Target, a polymerase beta nucleotidyltransferase domain-containing protein: MRALRRVDLECREEIYQKIAIYVERLTRVWKPQAVLLFGSFARDDVHEGSDVDIAVIADFREPFLDRIRRLLDLNEGLSLPLEPVGYTPEEFRTMWRVGNRFVREVAAHGRVLHGDLAGVFPGRRLRGRRDDGTA

Starting antibody Fv, with the heavy chain (HC) and light chain (LC) each numbered sequentially: VH: EVQLVQSGAEVKKPGASVKVSCKASGYNLTGDSTHWVRQAPGQGLEWIGGIVVALGVSFYRRKFQGRVTMTADTSTSTVYMELSSLRSEDTAVYYCARYDRYSGSFDYWGQGTLVTVSS VL: DVQVTQSPSSLSASVGDRVTITCRSSESVPKILGDTLLSWYLHKPGKAPQLLIYEASTRASGVPDRFSGSGSGTDFTLTISSLQPEDFATYYCQQNFIFSSTFGQGTKVEIK

Predicted complex (target, then binder):
């Protein structure tokens, strides 16, 4: 039990370190309003078959499938079991309002890796400032 | 506005531990990593390590491995650095700093915490 | 382990002087998506360090035009075109990557 726990912990830390590199890459490309980890990695319910589920909320200009392809391209050299999805703030907000179950789950239980959701949902208590934008 | 406010000065004996706090305001602590840097008297800046709060991952300079632990309390927006087995050469001002992913640099710093290890 | 060396370790200068500080890394400074992860800081006693330059040559917000950075690979330079009274401080270069960071030993700029 002791040895297995240590091995499992070290493997998780390596994966999370690679996730941190991945998030840095994508934030430089799209400057997202928010990046969220969801699914089994967000719940710390990780097994060998687990995917790294990442939602990126940014001002994407490309079509949906091109976003996924470009997000997957940033996995080069990291070999994460990555399952990315990209939404614009308006797309995410609209899907949330109409009760889309996936977006509702991400918003409620997602682990925020970058930014926050306050700017995505107008009318919430928001006084967040971007790090490079001084008011 | 972004601010990092650290706990007050500490005086410790050799062999003890010290835990320094760094309270963040004006940004989401979980979204960025927080780093610790120290300066001993007459010396330059020395990076100690950092924590990616959202992922629960810490990384330390090799010379501090085994003596330093970094933790966070997201409910109070506070990061902690604990240094154990203190020696006189650990006397320094300890700073926390925010890592900004857009610039790859430490853009905001705490005011510093003097830790004195008296022999 | 990456070593970062600044030159000179100290210098004396007068207000109005042009000051040049060099920073050399033992290995090529890492890039993320083409951005060189090299920064410069100003540090005065009793104050927190202040970011001056990031990505080798980009001035941080609010930093006066007299500060400029240049260089690539292993060799980098901070230039202060006309030294002002508030610029007497110690300057540090920093090579940064997510899981490691190295500061140069510092360059103390003193009044002559």
């Amino acid at each position: 039990m002791r040895a297995l726990r240590r091995v499992d912990l070290e493997c998780r830390e390596e994966i999370y370190q690679k996730i941190a590199i991945y998030v840095e890459r994508l934030t430089r490309v799209w400057k997202p309003q928010a990046v969220l980890l969801f699914g089994s990695f967000a719940r710390d319910d990780v097994h060998e078959g687990s995917d790294v589920d990442i939602a990126v909320i940014a001002d994407f200009r490309e079509p949906f499938l091109d976003r996924i392809r470009r997000l997957l391209d940033l996995n080069e050299g990291l070999s994460l079991p990555l399952e990315p999805v990209g939404y614009t703030p308006e797309e995410f907000r609209t899907m949330w309002r109409v009760g889309n179950r996936f977006v509702r789950e991400v918003a409620a239980h997602g682990r925020v890796l970058h930014g926050d959701l306050a700017g995505v949902f107008p009318g919430r208590r928001l006084r967040g400032r971007r790090d490079d934008g001084t008011a | 506005e972004v601010q990092l406010v650290q706990s007050g000065a500490e005086v410790k004996k050799p062999g003890a531990s010290v835990k320094v706090s760094c309270k963040a305001s004006g940004y989401n602590l979980t979204g960025d990593s927080t780093h610790w840097v120290r300066q001993a008297p007459g010396q330059g800046l020395e990076w100690i390590g950092g924590i990616v709060v959202a992922l629960g991952v810490s990384f330390y300079r090799r010379k501090f491995q085994g003596r330093v632990t970094m933790t966070a309390d997201t409910s109070t927006s506070t990061v902690y650095m604990e240094l154990s087995s203190l020696r006189s050469e650990d006397t320094a001002v300890y700073y926390c700093a925010r890592y900004d992913r857009y610039s790859g640099s430490f853009d905001y710093w705490g005011q510093g915490t003097l830790v004195t290890v008296s022999s | 382990d990456v070593q970062v060396t600044q030159s000179p370790s100290s210098l004396s200068a007068s207000v109005g002087d042009r000051v040049t500080i060099t920073c050399r890394s033992s290995e090529s400074v890492p890039k993320i998506l083409g951005d060189t992860l090299l920064s410069w800081y100003l540090h005065k006693p009793g104050k927190a360090p202040q970011l001056l330059i990031y990505e080798a040559s980009t001035r941080a917000s609010g930093v006066p035009d007299r500060f400029s950075g240049s260089g690539s690979g292993t060799d980098f330079t901070l230039t202060i075109s006309s030294l002002q009274p508030e610029d007497f401080a110690t300057y540090y270069c920093q090579q940064n990557f997510i899981f490691s960071s190295t500061f140069g030993q510092g360059t103390k700029v003193e009044i002559k």

The structures and effects on binding below are computed, so take them as plausible estimates rather than measurements.

Trial 1 combined HC T30W, A54Y and R101Y, and gave a far poorer predicted binder than the starting design. Originally, HC Thr30 grazed target Val112, while HC Ala54 lay against target Leu113 and hydrogen-bonded through its backbone to Arg111. HC Arg101 rested on target Val23 and Glu24, with hydrogen bonds to Arg28, Leu113 and His114. The variant could not be placed reliably. The added rings may have crowded the interface, but none could be blamed individually.

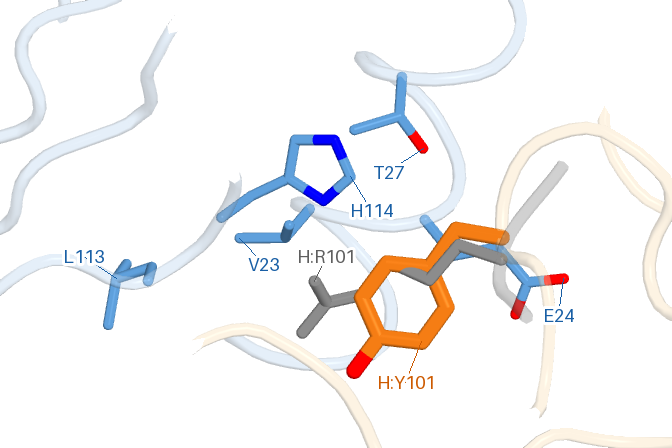
HC R101Y beside target Val23, Glu24, Thr27, Leu113 and His114, with the old side chain gray, the new one orange and the target residues blue. In every panel, a dashed line is a polar contact in that particular model; the discussion ignores those that don't recur across predictions.

Trial 2, LC E55H alone, was predicted to diminish binding. LC Glu55 had formed a salt bridge with target Arg28, whereas histidine found no lasting contact. Farther away, HC Asn28 lost its hydrogen bond to the backbone of target Gly115. A mostly neutral histidine was presumably an inadequate substitute for a carboxylate facing a positive arginine.

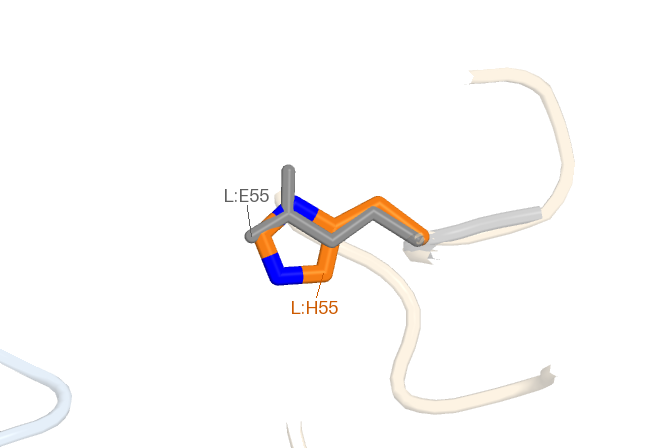
LC E55H, with the old binder laid onto the new pose and no target residue near enough to draw.

In trial 3, HC G31N, V57I and G104S produced a better predicted binder, which became the running best. Both glycines had only brushed the target. HC Asn31 now sat against target His114 and Gly115 and hydrogen-bonded to the latter's backbone, while HC Ser104 hydrogen-bonded to target Glu24 and Arg28. HC Ile57 kept valine's contact with target Tyr16 and also reached Gln17, and LC Leu33 picked up target Arg28. These modest enlargements seemed to fill unused space, though their separate contributions were unresolved.

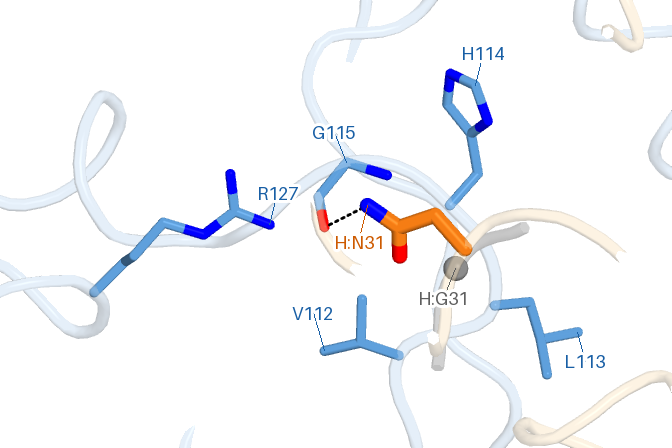
HC G31N with target Val112, Leu113, His114, Gly115 and Arg127.

Trial 4 brought together HC N31T, HC Y99N and LC I32W, and was predicted to diminish binding sharply. It replaced the asparagine at target Gly115, the tyrosine that both touched and hydrogen-bonded to target Glu24, and the isoleucine lying across target Glu24, Arg25 and Arg28. No trustworthy pose emerged. HC Asn99 may have been too short, or LC Trp32 too bulky, but these remained guesses.

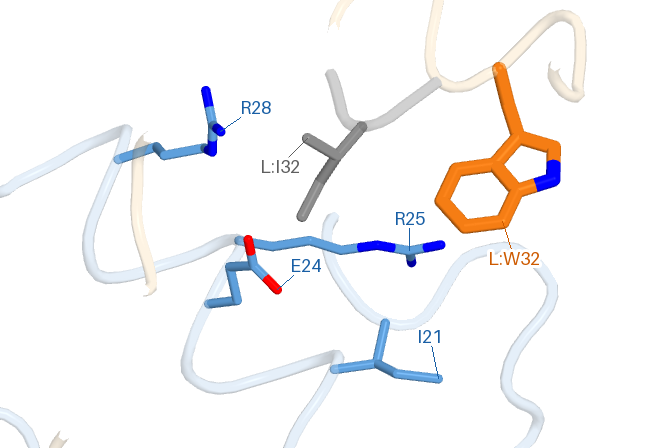
LC I32W near target Ile21, Glu24, Arg25 and Arg28, with the variant laid onto the earlier design's pose.

HC A54W, HC Y102T and LC L33Y, in trial 5, made a far poorer predicted binder. HC Tyr102 had covered target Thr27, Lys31 and His114, hydrogen-bonding to His114 and Arg28, and LC Leu33 had leaned on target Arg25 and Arg28. The new complex was too uncertain to read contacts from. As in trial 1, a large ring had replaced HC Ala54, which hinted at limited room beside target Arg111 and Leu113.

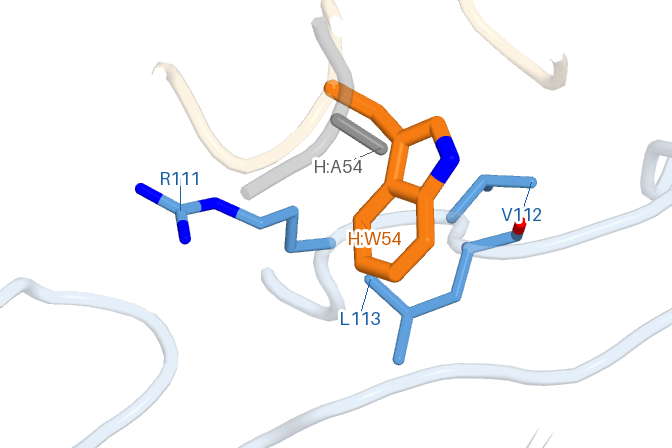
HC A54W near target Arg111, Val112 and Leu113, with the variant superimposed on the earlier design's pose.

Trial 6 made the single substitution HC N31D and yielded a poorer predicted binder. Aspartate kept the contact with target His114 and the hydrogen bond to the Gly115 backbone, but no longer nestled against Gly115. Since the two side chains are nearly the same size, this site probably suited a neutral amide, which can both donate and accept hydrogen bonds, better than a charge that is costly to strip of water.

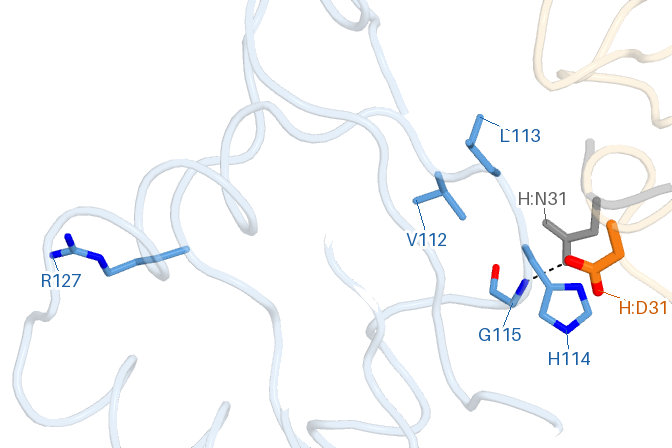
HC N31D with target Val112 through Gly115 and Arg127.

Trial 7, with HC N28T, N31S and I57V, was predicted to diminish binding. HC Ser31 still hydrogen-bonded to target Gly115 but lacked asparagine's close fit against it and His114. HC Val57 gave up target Gln17, and LC Leu33 lost target Arg28. HC position 28 merely traded a faint touch on target Gly115 for one on Asp116. The smaller residues apparently undid some of the packing gained in trial 3.

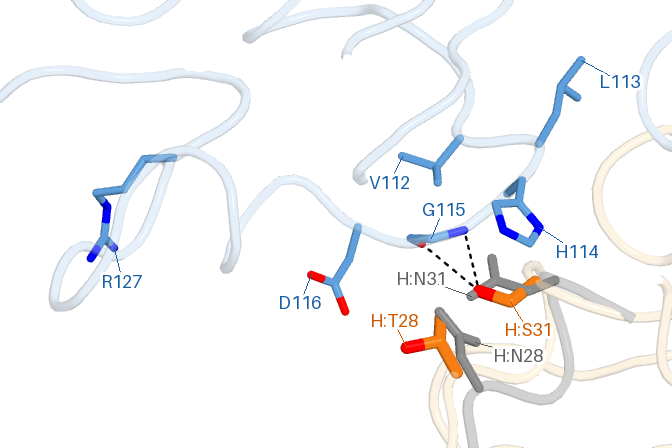
HC N31S and N28T with target Val112 through Asp116 and Arg127.

In trial 8, HC R101F was predicted to boost binding and was carried into the running best. Arginine had touched target Glu24 and hydrogen-bonded with Arg28, Leu113 and His114. Phenylalanine surrendered those bonds and lay across Val23, Glu24 and Thr27 on the target helix. Elsewhere, HC Tyr102 and LC Asp35 closed in on target Arg28, LC Leu33 shifted from target Arg28 to Leu74, and HC Leu55 lost target Tyr16. Covering this partly nonpolar patch with a rigid ring was probably worth more than the hydrogen bonds of a flexible, well-hydrated arginine.

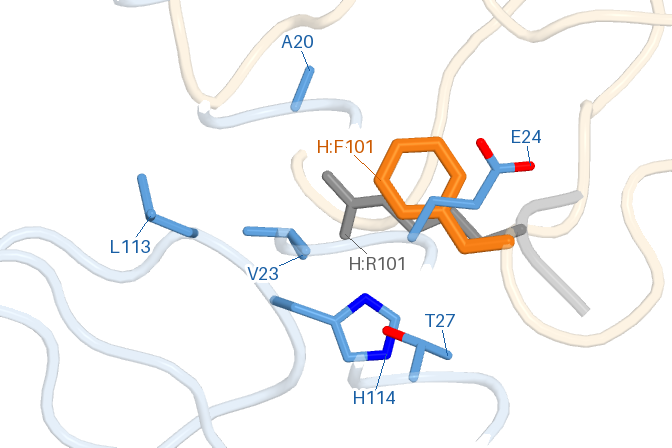
HC R101F among target Ala20, Val23, Glu24, Thr27, Leu113 and His114.

Trial 9 introduced HC N31D, HC S58T and LC I32E, giving a far poorer predicted binder. HC Asp31 retained only its hydrogen bond to target Gly115. LC Glu32 just skimmed target Arg25 and Arg28, where isoleucine had fitted closely, and HC position 58 stayed at the fringe of target Glu13. Target Arg28 also lost its hydrogen bond with HC Tyr102 and its packing against LC Asp35. HC N31D had been unfavorable alone, so it likely explained part of the drop.

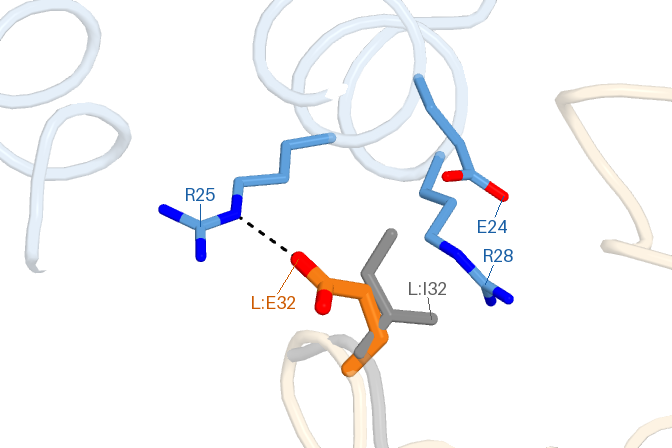
LC I32E with target Glu24, Arg25 and Arg28.

HC G56A, LC L33I and LC F99L followed in trial 10 and were predicted to diminish binding. LC Ile33 kept target Leu74 but exchanged Arg25 for Val29, and LC Leu99 held target Gln17 and Ile21 but lost Ala20. HC Ala56, like glycine, scarcely reached target Arg111. LC Glu55 gained packing on target Arg28, as did LC Ile98 on target Ile21 and Glu24. With gains offsetting losses, the contacts did not clearly explain the result.

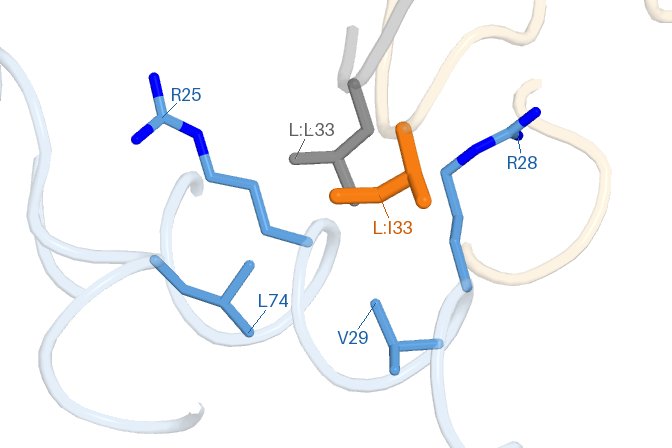
LC L33I with target Arg25, Arg28, Val29 and Leu74.

Trial 11 combined HC T30N, LC I32E and LC I98L, and left predicted binding about unchanged, so the running best stood. This time LC Glu32 formed a salt bridge with target Arg25 in place of isoleucine's packing. LC Leu98 reached target Ile21 as well as Ala20, but its neighbor LC Phe99 lost Ala20. HC position 30 remained in marginal contact with target Leu113. The exchanges may simply have canceled out.

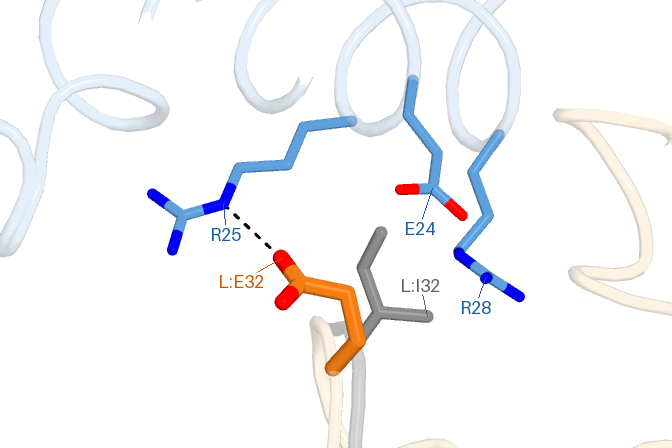
LC I32E alongside target Glu24, Arg25 and Arg28.

In trial 12, HC A54Y, HC G56Q and LC I32R were predicted to diminish binding severely, and no dependable pose was found. Bulk had again replaced HC Ala54 beside target Arg111 and Leu113, now together with a larger residue at HC position 56. LC Arg32 also put a positive charge where isoleucine had touched target Arg25 and Arg28. Crowding and repulsion were both plausible, but could not be separated.

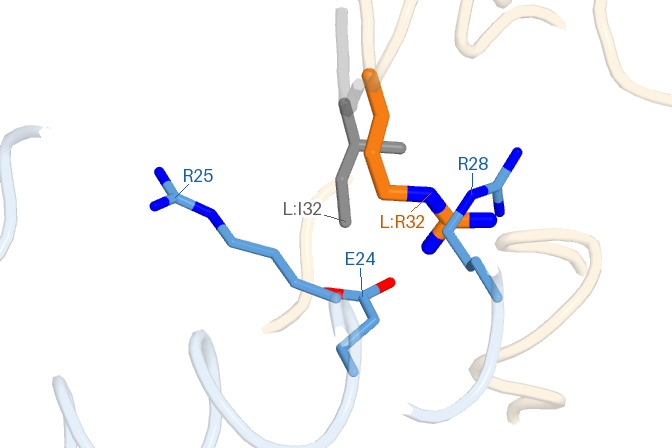
LC I32R near target Glu24, Arg25 and Arg28, with the variant placed on the earlier design's pose.

Trial 13, HC Y102L, made little difference to predicted binding and was not kept. Leucine preserved the contacts with target Thr27 and Lys31 and the hydrogen bond from its own backbone to Arg28. Both it and LC Asp35 lost packing against that arginine, while the backbone of HC Phe101 gained a hydrogen bond to it. Tyrosine's ring and hydroxyl therefore seemed dispensable when a sizable nonpolar side chain took their place.

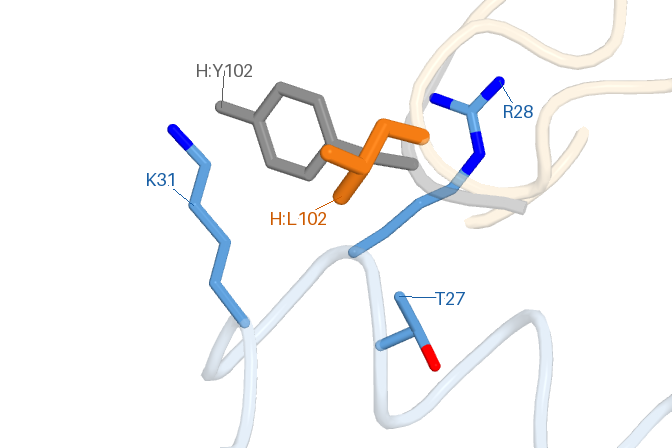
HC Y102L with target Thr27, Arg28 and Lys31.

With HC F101S, LC D35R and LC I98Y, trial 14 gave a far poorer predicted binder whose position on the target was uncertain. Serine removed the ring covering target Val23, Glu24 and Thr27. Arginine reversed the charge of a salt-bridge partner of target Arg28, and tyrosine added bulk opposite target Ala20. Any of these could have contributed.

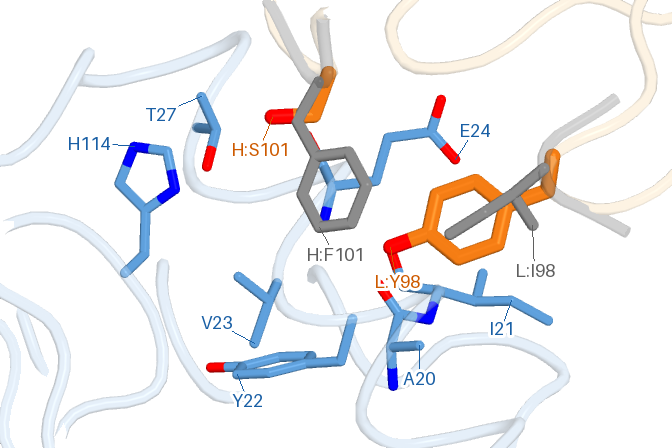
HC F101S and LC I98Y near target Ala20 through Glu24, Thr27 and His114, with the variant laid onto the earlier design's pose.

Trial 15 tested LC I32Y, which was predicted to diminish binding. Isoleucine had fitted against target Glu24, Arg25 and Arg28, but tyrosine made only glancing contact with Arg28. The long, flat ring presumably could not settle among these side chains, in keeping with the less conclusive tryptophan result in trial 4.

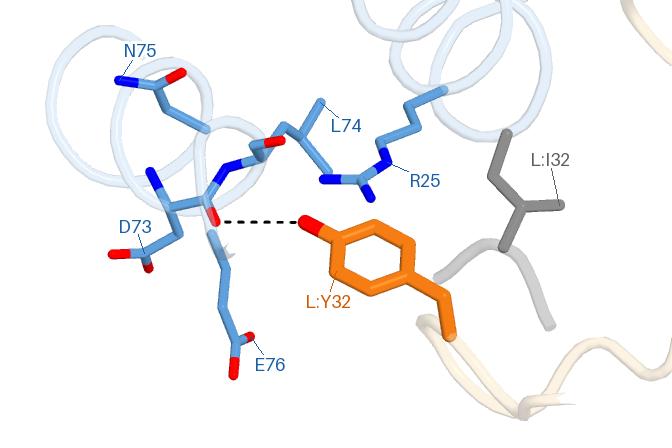
LC I32Y with target Arg25 and Asp73 through Glu76, the old binder being laid onto the new pose.

Trial 16 joined HC L29I and HC D32G with LC I32E, and this better predicted binder became the running best. LC Glu32 lost isoleucine's contact with target Glu24, but still lay along Arg25 and Arg28 and added a salt bridge to Arg25. It had managed neither the packing nor the bridge in trial 9, and only the bridge in trial 11. HC position 29 had no persistent target contact before or after, and HC position 32 only brushed target His114. Those substitutions may have acted through loop shape or charge, so the glutamate could not take sole credit.

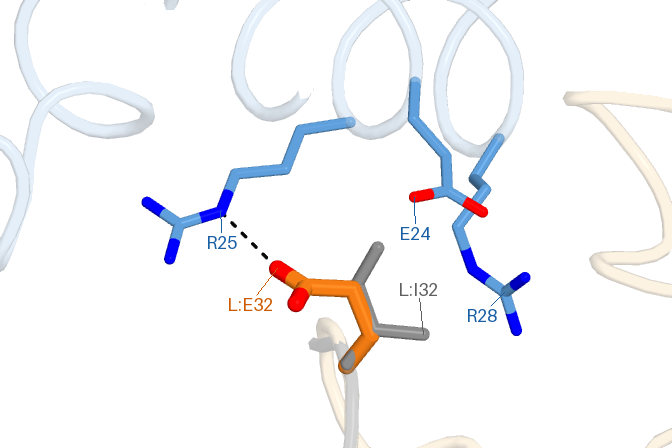
LC I32E next to target Glu24, Arg25 and Arg28.

The design from trial 16 was the best overall and a far better predicted binder than the start, with a confidently modelled interface. It carried HC L29I, G31N, D32G, V57I, R101F and G104S, plus LC I32E.

Final sequences: VH: EVQLVQSGAEVKKPGASVKVSCKASGYNITNGSTHWVRQAPGQGLEWIGGIVVALGISFYRRKFQGRVTMTADTSTSTVYMELSSLRSEDTAVYYCARYDFYSSSFDYWGQGTLVTVSS VL: DVQVTQSPSSLSASVGDRVTITCRSSESVPKELGDTLLSWYLHKPGKAPQLLIYEASTRASGVPDRFSGSGSGTDFTLTISSLQPEDFATYYCQQNFIFSSTFGQGTKVEIK

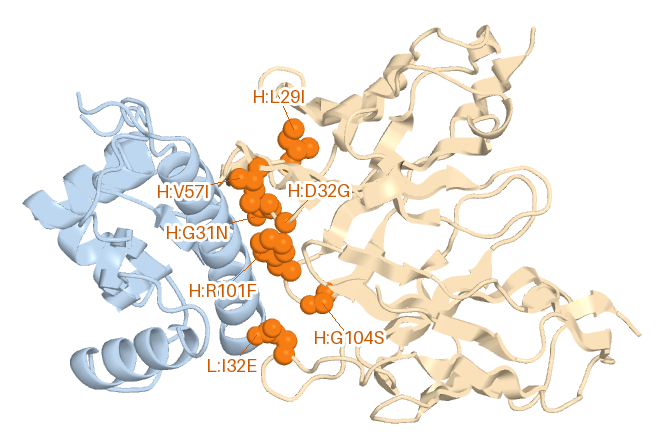
The whole final complex, with the target pale blue, the binder pale orange and the side chains that differ from the start as orange spheres.

Overall, the predictions favored nonpolar cover along the target helix from Tyr16 to Thr27, supplied by HC Leu55, Ile57 and Phe101 and by LC Phe97, Ile98 and Phe99. Phenylalanine at HC 101 had the clearest individual support, while HC 102 accepted tyrosine or leucine. The helix's charged residues were best met with complementary partners: HC Tyr99 and Ser104 hydroxyls for target Glu24, LC Asp35 and Glu55 for target Arg28, and, depending on the accompanying substitutions, LC Glu32 for target Arg25, with LC Leu33 packed alongside. At target Arg111 to Gly115, the models preferred a small alanine at HC 54 and a neutral asparagine at HC 31.

The predictions argued most directly against aspartate at HC 31, tyrosine at LC 32 and losing the acid at LC 55. Large rings at HC 54 and positive charges facing target Arg25 and Arg28 also looked best avoided, although they were only tried alongside other substitutions.